Fitting a nanobody to a charged face of acylphosphatase

How can a binder grip a surface where charged and oily side chains lie side by side? Burying hydrocarbon is generally favorable, but a charge stripped of its water needs a new partner. That was the problem posed by this site on acylphosphatase from Thermogymnomonas acidicola. Everything described here, structures and outcomes alike, came from a predictive model, and real binding may differ.

The target sequence was: MGMKSYRVRFFGRVQGVNFRRSTADMARRLGVRGWVMNMPDGSVEALLQGPEERVRELVDYCRTSIRLASVTRVQLEEVEAEEFMDFTVRL

The starting nanobody was: EVQLQASGGGLVQPGGSLRLSCAASGIILSDASFSWYRQAPGKQREVVATIRTRGKELYQDSVEGRFTISRDMAKNTVYLQMNSLKPEDTAVYFCNALDLGYRPQEYWGQGTQVTVSS

Residues were numbered sequentially along each chain, with no antibody numbering scheme. On the target, a helical stretch presented R56, E57, D60, R63 and T64 alongside the hydrophobic V55 and V59, while neighboring strands contributed Y6, V74 and L76. The nanobody met this face with its three CDR loops and part of its framework. A script chose the mutations, all in the binder, and each candidate was built on the current lead and compared with it.

Candidate 1. We began with S33L/L58M/L100K/E106S. S33 had hydrogen-bonded to target D60, and L58 had grazed target D60 and T64. L100 had rested against target V55, R56 and L76, while E106 had formed a salt bridge with target R63. With these mutations, predicted binding weakened sharply. The model could not place the binder reliably. Removing polar partners while putting a charge among hydrophobic residues was a plausible cause, though no single mutation could be blamed.

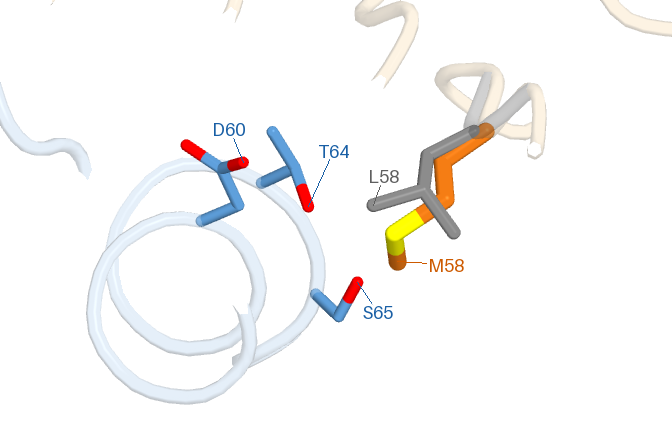
L58M near target D60, T64 and S65, overlaid on the earlier design's pose, with the old side chain gray, the new one orange and target residues blue. Throughout, dashed lines are the polar contacts of just the one model drawn; the text counts only contacts that most of the models share.

Candidate 2. Next came D31E/S35G/L98G/L100D. The backbone of D31 had hydrogen-bonded to target R56, and S35 had brushed target R63. In CDR3, L98 had covered target V59, R63 and L76, with L100 close by. The set was predicted to make the binder far less potent. No dependable complex emerged, perhaps because both leucines had given up their hydrophobic bulk.

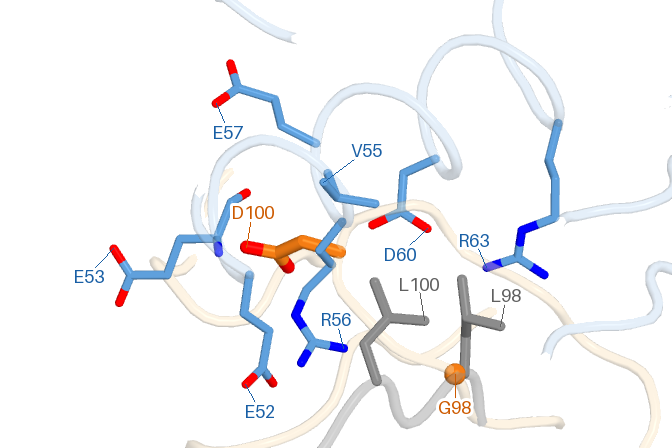
L100D and L98G, overlaid on the earlier pose, with target V55, R56, D60 and R63.

Candidate 3. S35V replaced the CDR1 serine at the fringe of target R63. The computed verdict on binding was neutral. Valine lightly touched target R63 and T64. Binder S33 gained a hydrogen bond to target R63, while binder R52 lost its salt bridge to target E57, and these shifts may have canceled out.

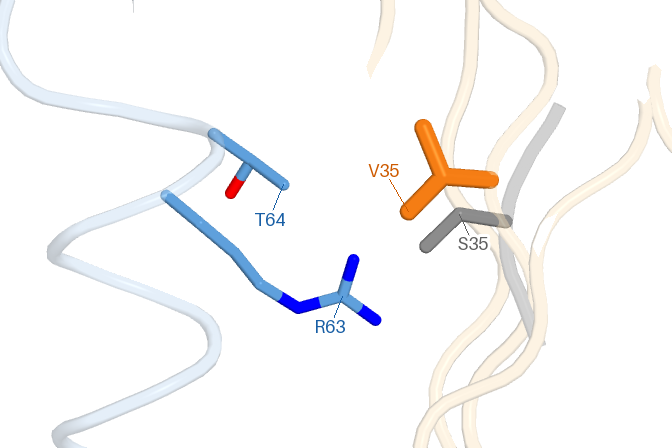
S35V beside target R63 and T64.

Candidate 4. Q105W changed a CDR3 glutamine that had only skimmed target L76. With tryptophan there, modelled binding weakened greatly. The binder had no trustworthy placement. So slight an original contact did not explain this, though the large ring may have disturbed the loop's shape.

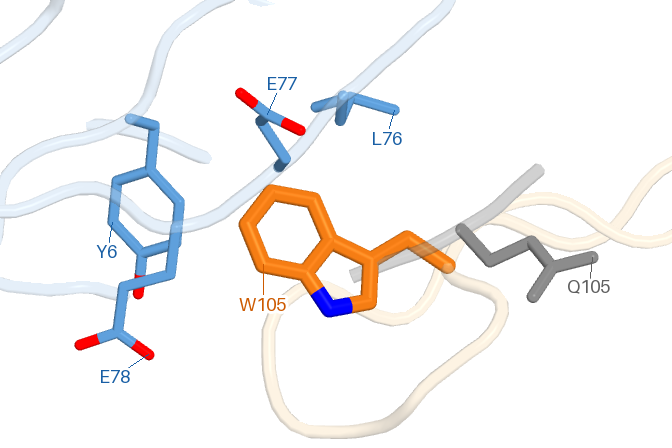
Q105W with target Y6, L76, E77 and E78.

Candidate 5. In S33G/T50Q/D99A/L100I, S33 had been the partner of target D60, T50 had leaned on target T64, D99 had brushed target R56, and L100 had contacted target V55, R56 and L76. The model expected a much less potent binder. It found no convincing arrangement. The missing serine hydroxyl or isoleucine's different branching might have mattered, but the effects could not be separated.

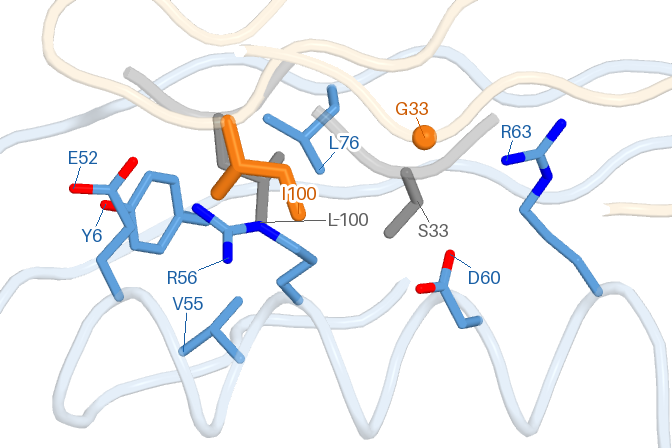
L100I and S33G with target Y6, V55, R56, D60 and L76.

Candidate 6. R52K/L100F/P104L/Q105G altered CDR2 and CDR3. R52 had lain against target E57 and D60, forming a salt bridge with E57. L100 had touched target V55, R56 and L76, with a backbone hydrogen bond to target Y6. P104 had met target Y6 and L76, and Q105 had skimmed the latter. The predicted effect was strongly favorable, and this became the current lead.

K52 kept the salt bridge. F100 lost the backbone bond but spread across target Y6, E52, V55, R56, V59 and L76, while L104 extended its position's reach to target E77 and E78. G105 stayed peripheral, and binder E106 lost its salt bridge to target R63. Broader nonpolar coverage probably helped, although the credit belonged to the set as a whole.

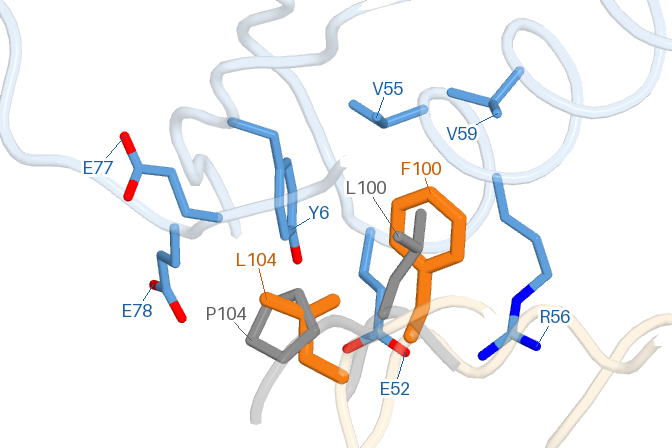
L100F and P104L with target Y6, E52, V55, R56, V59, E77 and E78.

Candidate 7. T53K replaced a CDR2 threonine that had rested on target R56. With lysine there, predicted binding held steady. It kept that contact and formed a salt bridge with target E53, but also brought its positive charge near R56. Attraction and repulsion may have balanced.

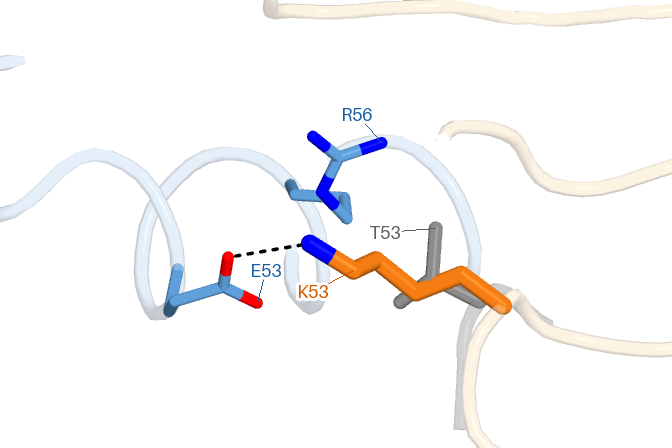
T53K with target E53 and R56.

Candidate 8. N96S shortened the CDR3 residue that had hydrogen-bonded to target R63. The mutation was expected to leave the binder less potent. Serine made only glancing contact with the arginine, presumably lacking the reach of asparagine's amide. Binder E106 regained its salt bridge to R63, which apparently did not compensate.

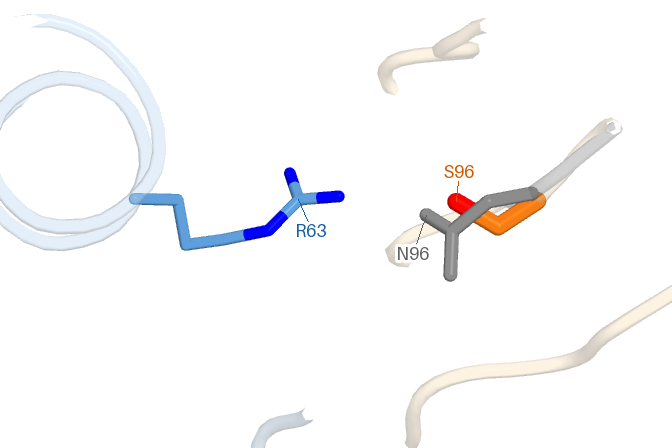
N96S beside target R63.

Candidate 9. We then came to T53I/L58G/L98F/L104F. T53 had contacted target R56, and L58 had grazed target T64 and S65. L98 had covered target V59 and R63, and L104 had spanned target Y6 and L76 through E78. The computed verdict was strongly unfavorable. No reliable binding mode appeared. The new rings may have crowded spaces that suited leucine, though neither was tested alone.

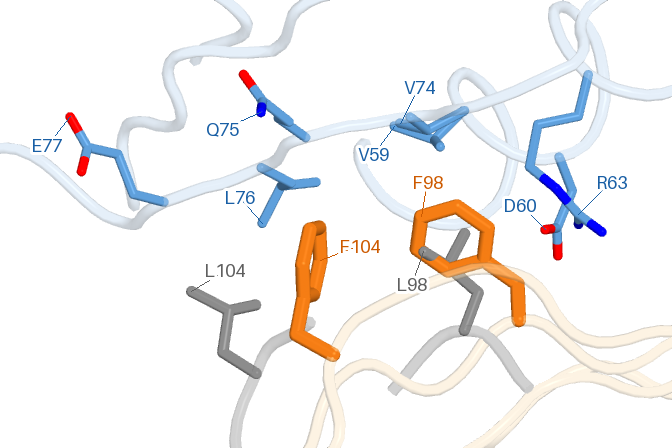
L98F and L104F with target V59, R63, V74, L76 and E77.

Candidate 10. N96W returned to the asparagine that had hydrogen-bonded to target R63. With this mutation, predicted binding fell steeply. Tryptophan lay against the arginine without that bond. Binder L98 lost contact with target R63, binder W108 lost target R73, and binder R45 lost its hydrogen bond to the backbone of target T72. Both serine and tryptophan had forfeited the amide's bond, and the ring's bulk seemed to displace neighbors as well.

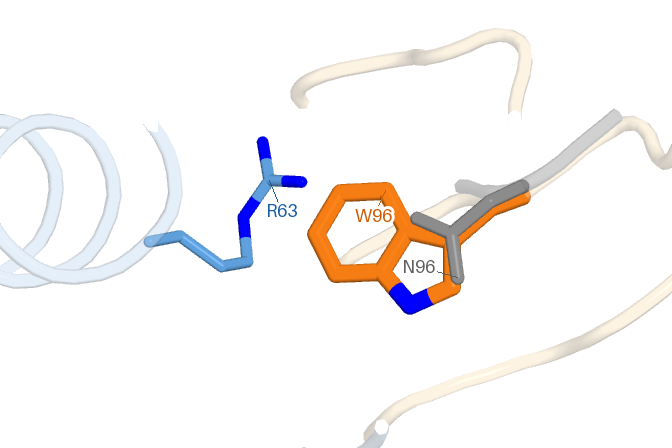
N96W beside target R63.

Candidate 11. T50I changed the CDR2 threonine that had leaned on target T64. The model expected it to make the binder less potent. Isoleucine still met T64, but binder L98 lost contact with target V59. The larger side chain may have nudged the binder out of its close fit.

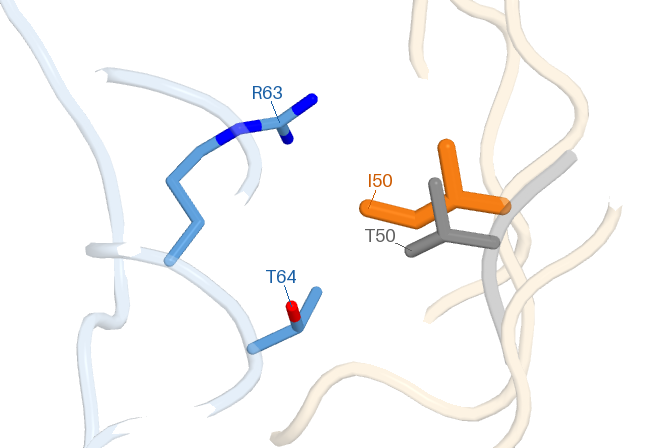
T50I with target R63 and T64.

Candidate 12. In K52F/R54Y/L98Y/F100Q, K52 and R54 had formed salt bridges with target E57 and E53, respectively. L98 had covered target V59 and R63, and F100 had filled the patch around target V55 and L76. The predicted effect was heavily unfavorable. The complex became too uncertain to interpret. Losing the charge pairs while making the hydrophobic core more polar could account for that.

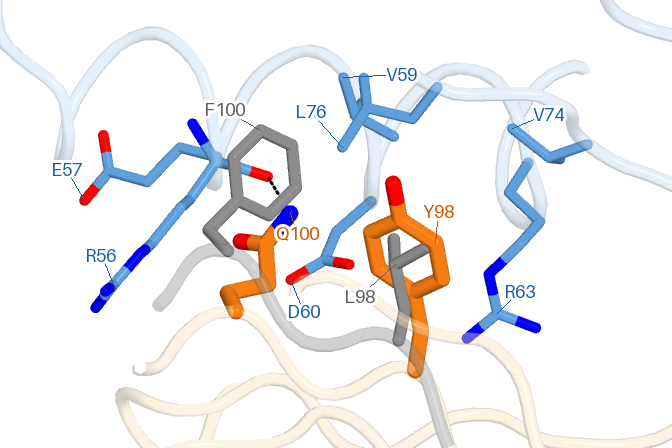
F100Q and L98Y with target R56, V59, D60, R63 and L76.

Candidate 13. A32R/S33E/T50E/L104F followed. A32 had brushed target R56, S33 had bonded to target D60, T50 had met target T64, and L104 had lain along target Y6 and L76 through E78. With these mutations, modelled binding weakened drastically. No credible placement was found. Like charges may have contributed, with arginine introduced near target R56 and glutamate near target D60.

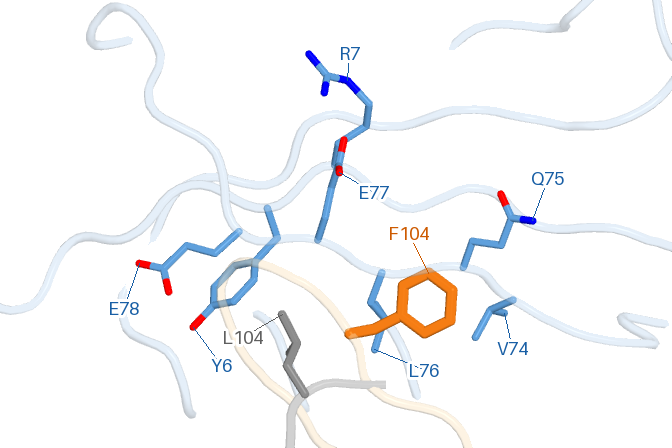
L104F, overlaid on the earlier pose, with target Y6, L76, E77 and E78.

Candidate 14. In S35G/L98K/F100W/G105R, S35 and G105 had only grazed target R63 and L76, respectively. L98 had covered target V59 and R63, and F100 had occupied the adjoining hydrophobic patch. The set was predicted to render the binder far less potent. The model did not settle on a complex. Lysine beside target R63 was one suspect, so the result said little about tryptophan itself.

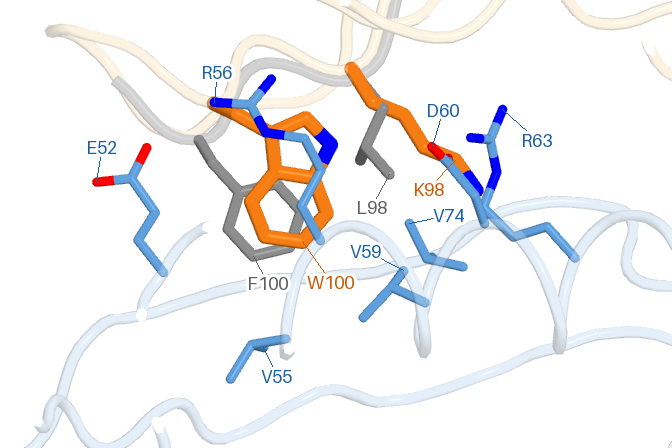
F100W and L98K, overlaid on the earlier pose, with target V55, R56, V59 and R63.

Candidate 15. A32Q enlarged the CDR1 alanine at the edge of target R56. The computed verdict was unfavorable. Glutamine still only brushed R56. Binder W108 lost contact with target R73, while binder E106 recovered its salt bridge to target R63. These distant shifts offered no clear explanation.

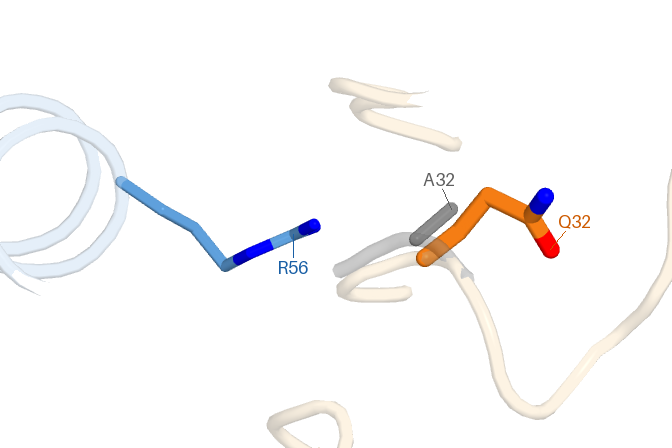
A32Q beside target R56.

Candidate 16. S33T added a methyl group to the CDR1 serine that had hydrogen-bonded to target D60. With this mutation, predicted binding improved greatly, and the candidate became the current lead. Threonine kept the bond and also nestled against D60. Binder L58 now rested on target T64, while binder V47 lost that contact. The likely advantage was a snugger fit that preserved the hydroxyl.

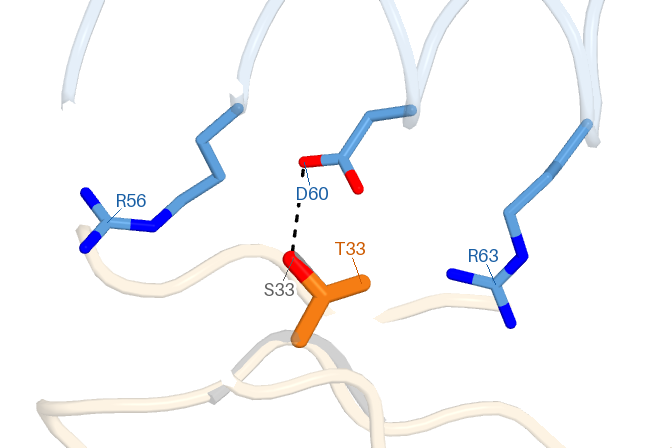
S33T with target R56, D60 and R63.

Candidate 17. Next was R54N/N96D/L98W/L104R. R54 had no persistent target contact in this lead, and N96 had bonded to target R63. L98 had covered target V59, R63 and L76, and L104 had spanned target Y6 and L76 through E78. The model expected a far less potent binder. It could not position it with any certainty. Aspartate might in principle have paired with R63, but replacing the leucines with a bulky ring and a charge may have spoiled the fit.

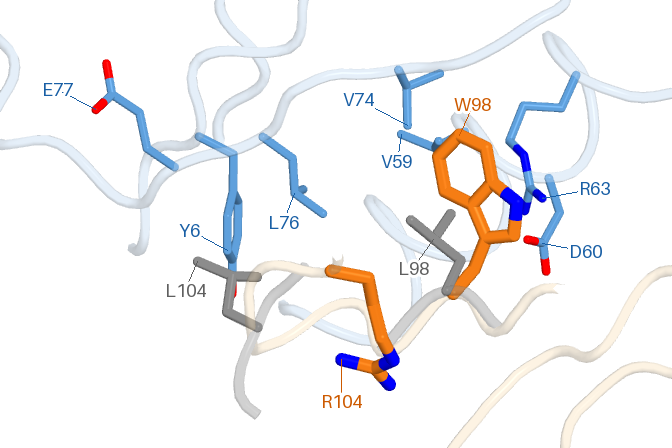
L98W and L104R, overlaid on the earlier pose, with target Y6, V59, R63, L76 and E77.

Candidate 18. E106K reversed the charge of a CDR3 residue that had lain against target R73 and V74 and hydrogen-bonded to the V74 backbone. The predicted effect was strongly unfavorable. No well-defined complex remained. Lysine could not accept a hydrogen bond as glutamate could, and target R63 and R73 probably repelled it.

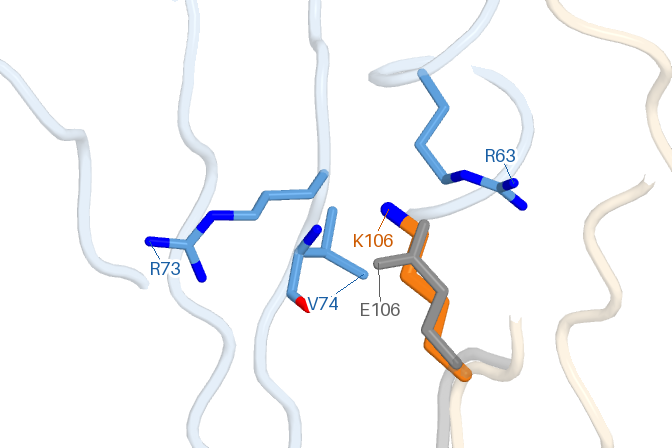
E106K, overlaid on the earlier pose, with target R63, R73 and V74.

Candidate 19. I28A trimmed a CDR1 isoleucine that had made no lasting contact with the target. With alanine there, predicted binding was about the same, and the current lead stayed. Alanine made no steady contact either, which suggested that the position lay outside the interface.

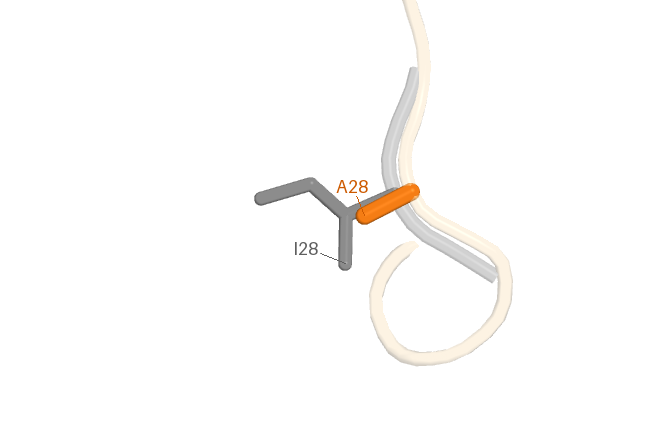
I28A, with no target residue close enough to be drawn.

The best design overall was candidate 16, carrying S33T/R52K/L100F/P104L/Q105G. It was predicted to bind far better than the start, with a confidently modelled interface.

Its sequence was: EVQLQASGGGLVQPGGSLRLSCAASGIILSDATFSWYRQAPGKQREVVATIKTRGKELYQDSVEGRFTISRDMAKNTVYLQMNSLKPEDTAVYFCNALDFGYRLGEYWGQGTQVTVSS

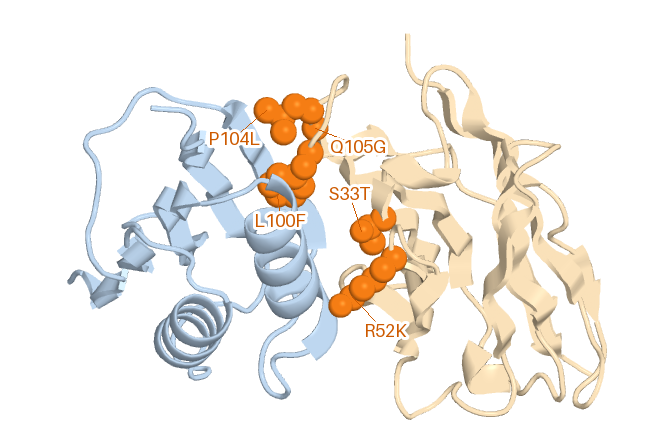
The whole final complex, with the target pale blue, the binder pale orange and side chains that differ from the start as orange spheres.

So what did this target want? The predictions favored hydrophobic CDR3 side chains over the patch formed by target Y6, V55, V59 and L76. Binder L98, F100 and L104 supplied them, although the last two arrived together with other mutations and their separate worth remained unknown.

Around that patch, the model preferred polar partners of the right size: binder T33 for target D60, the amide of binder N96 for target R63, and the acidic binder E106 against target R73 and V74. Binder K52 paired with target E57, and binder T50 suited target T64 better than isoleucine did. From the framework, Y37 bonded to target R63, Q44 and R45 held target T72, and W108 met target R73.

The predictions argued against tryptophan at binder positions 96 and 105, serine at 96, lysine at 106, and glutamine in place of the small A32. Every set that replaced L98 or put a polar side chain at 100 also fared badly, though always alongside other changes. Binder positions 28, 35 and 53 tolerated their single mutations without gain. Overall, the predictions favored covering the hydrophobic patch and tightening the fit around existing hydrogen bonds, while an extra salt bridge was no guarantee of improvement.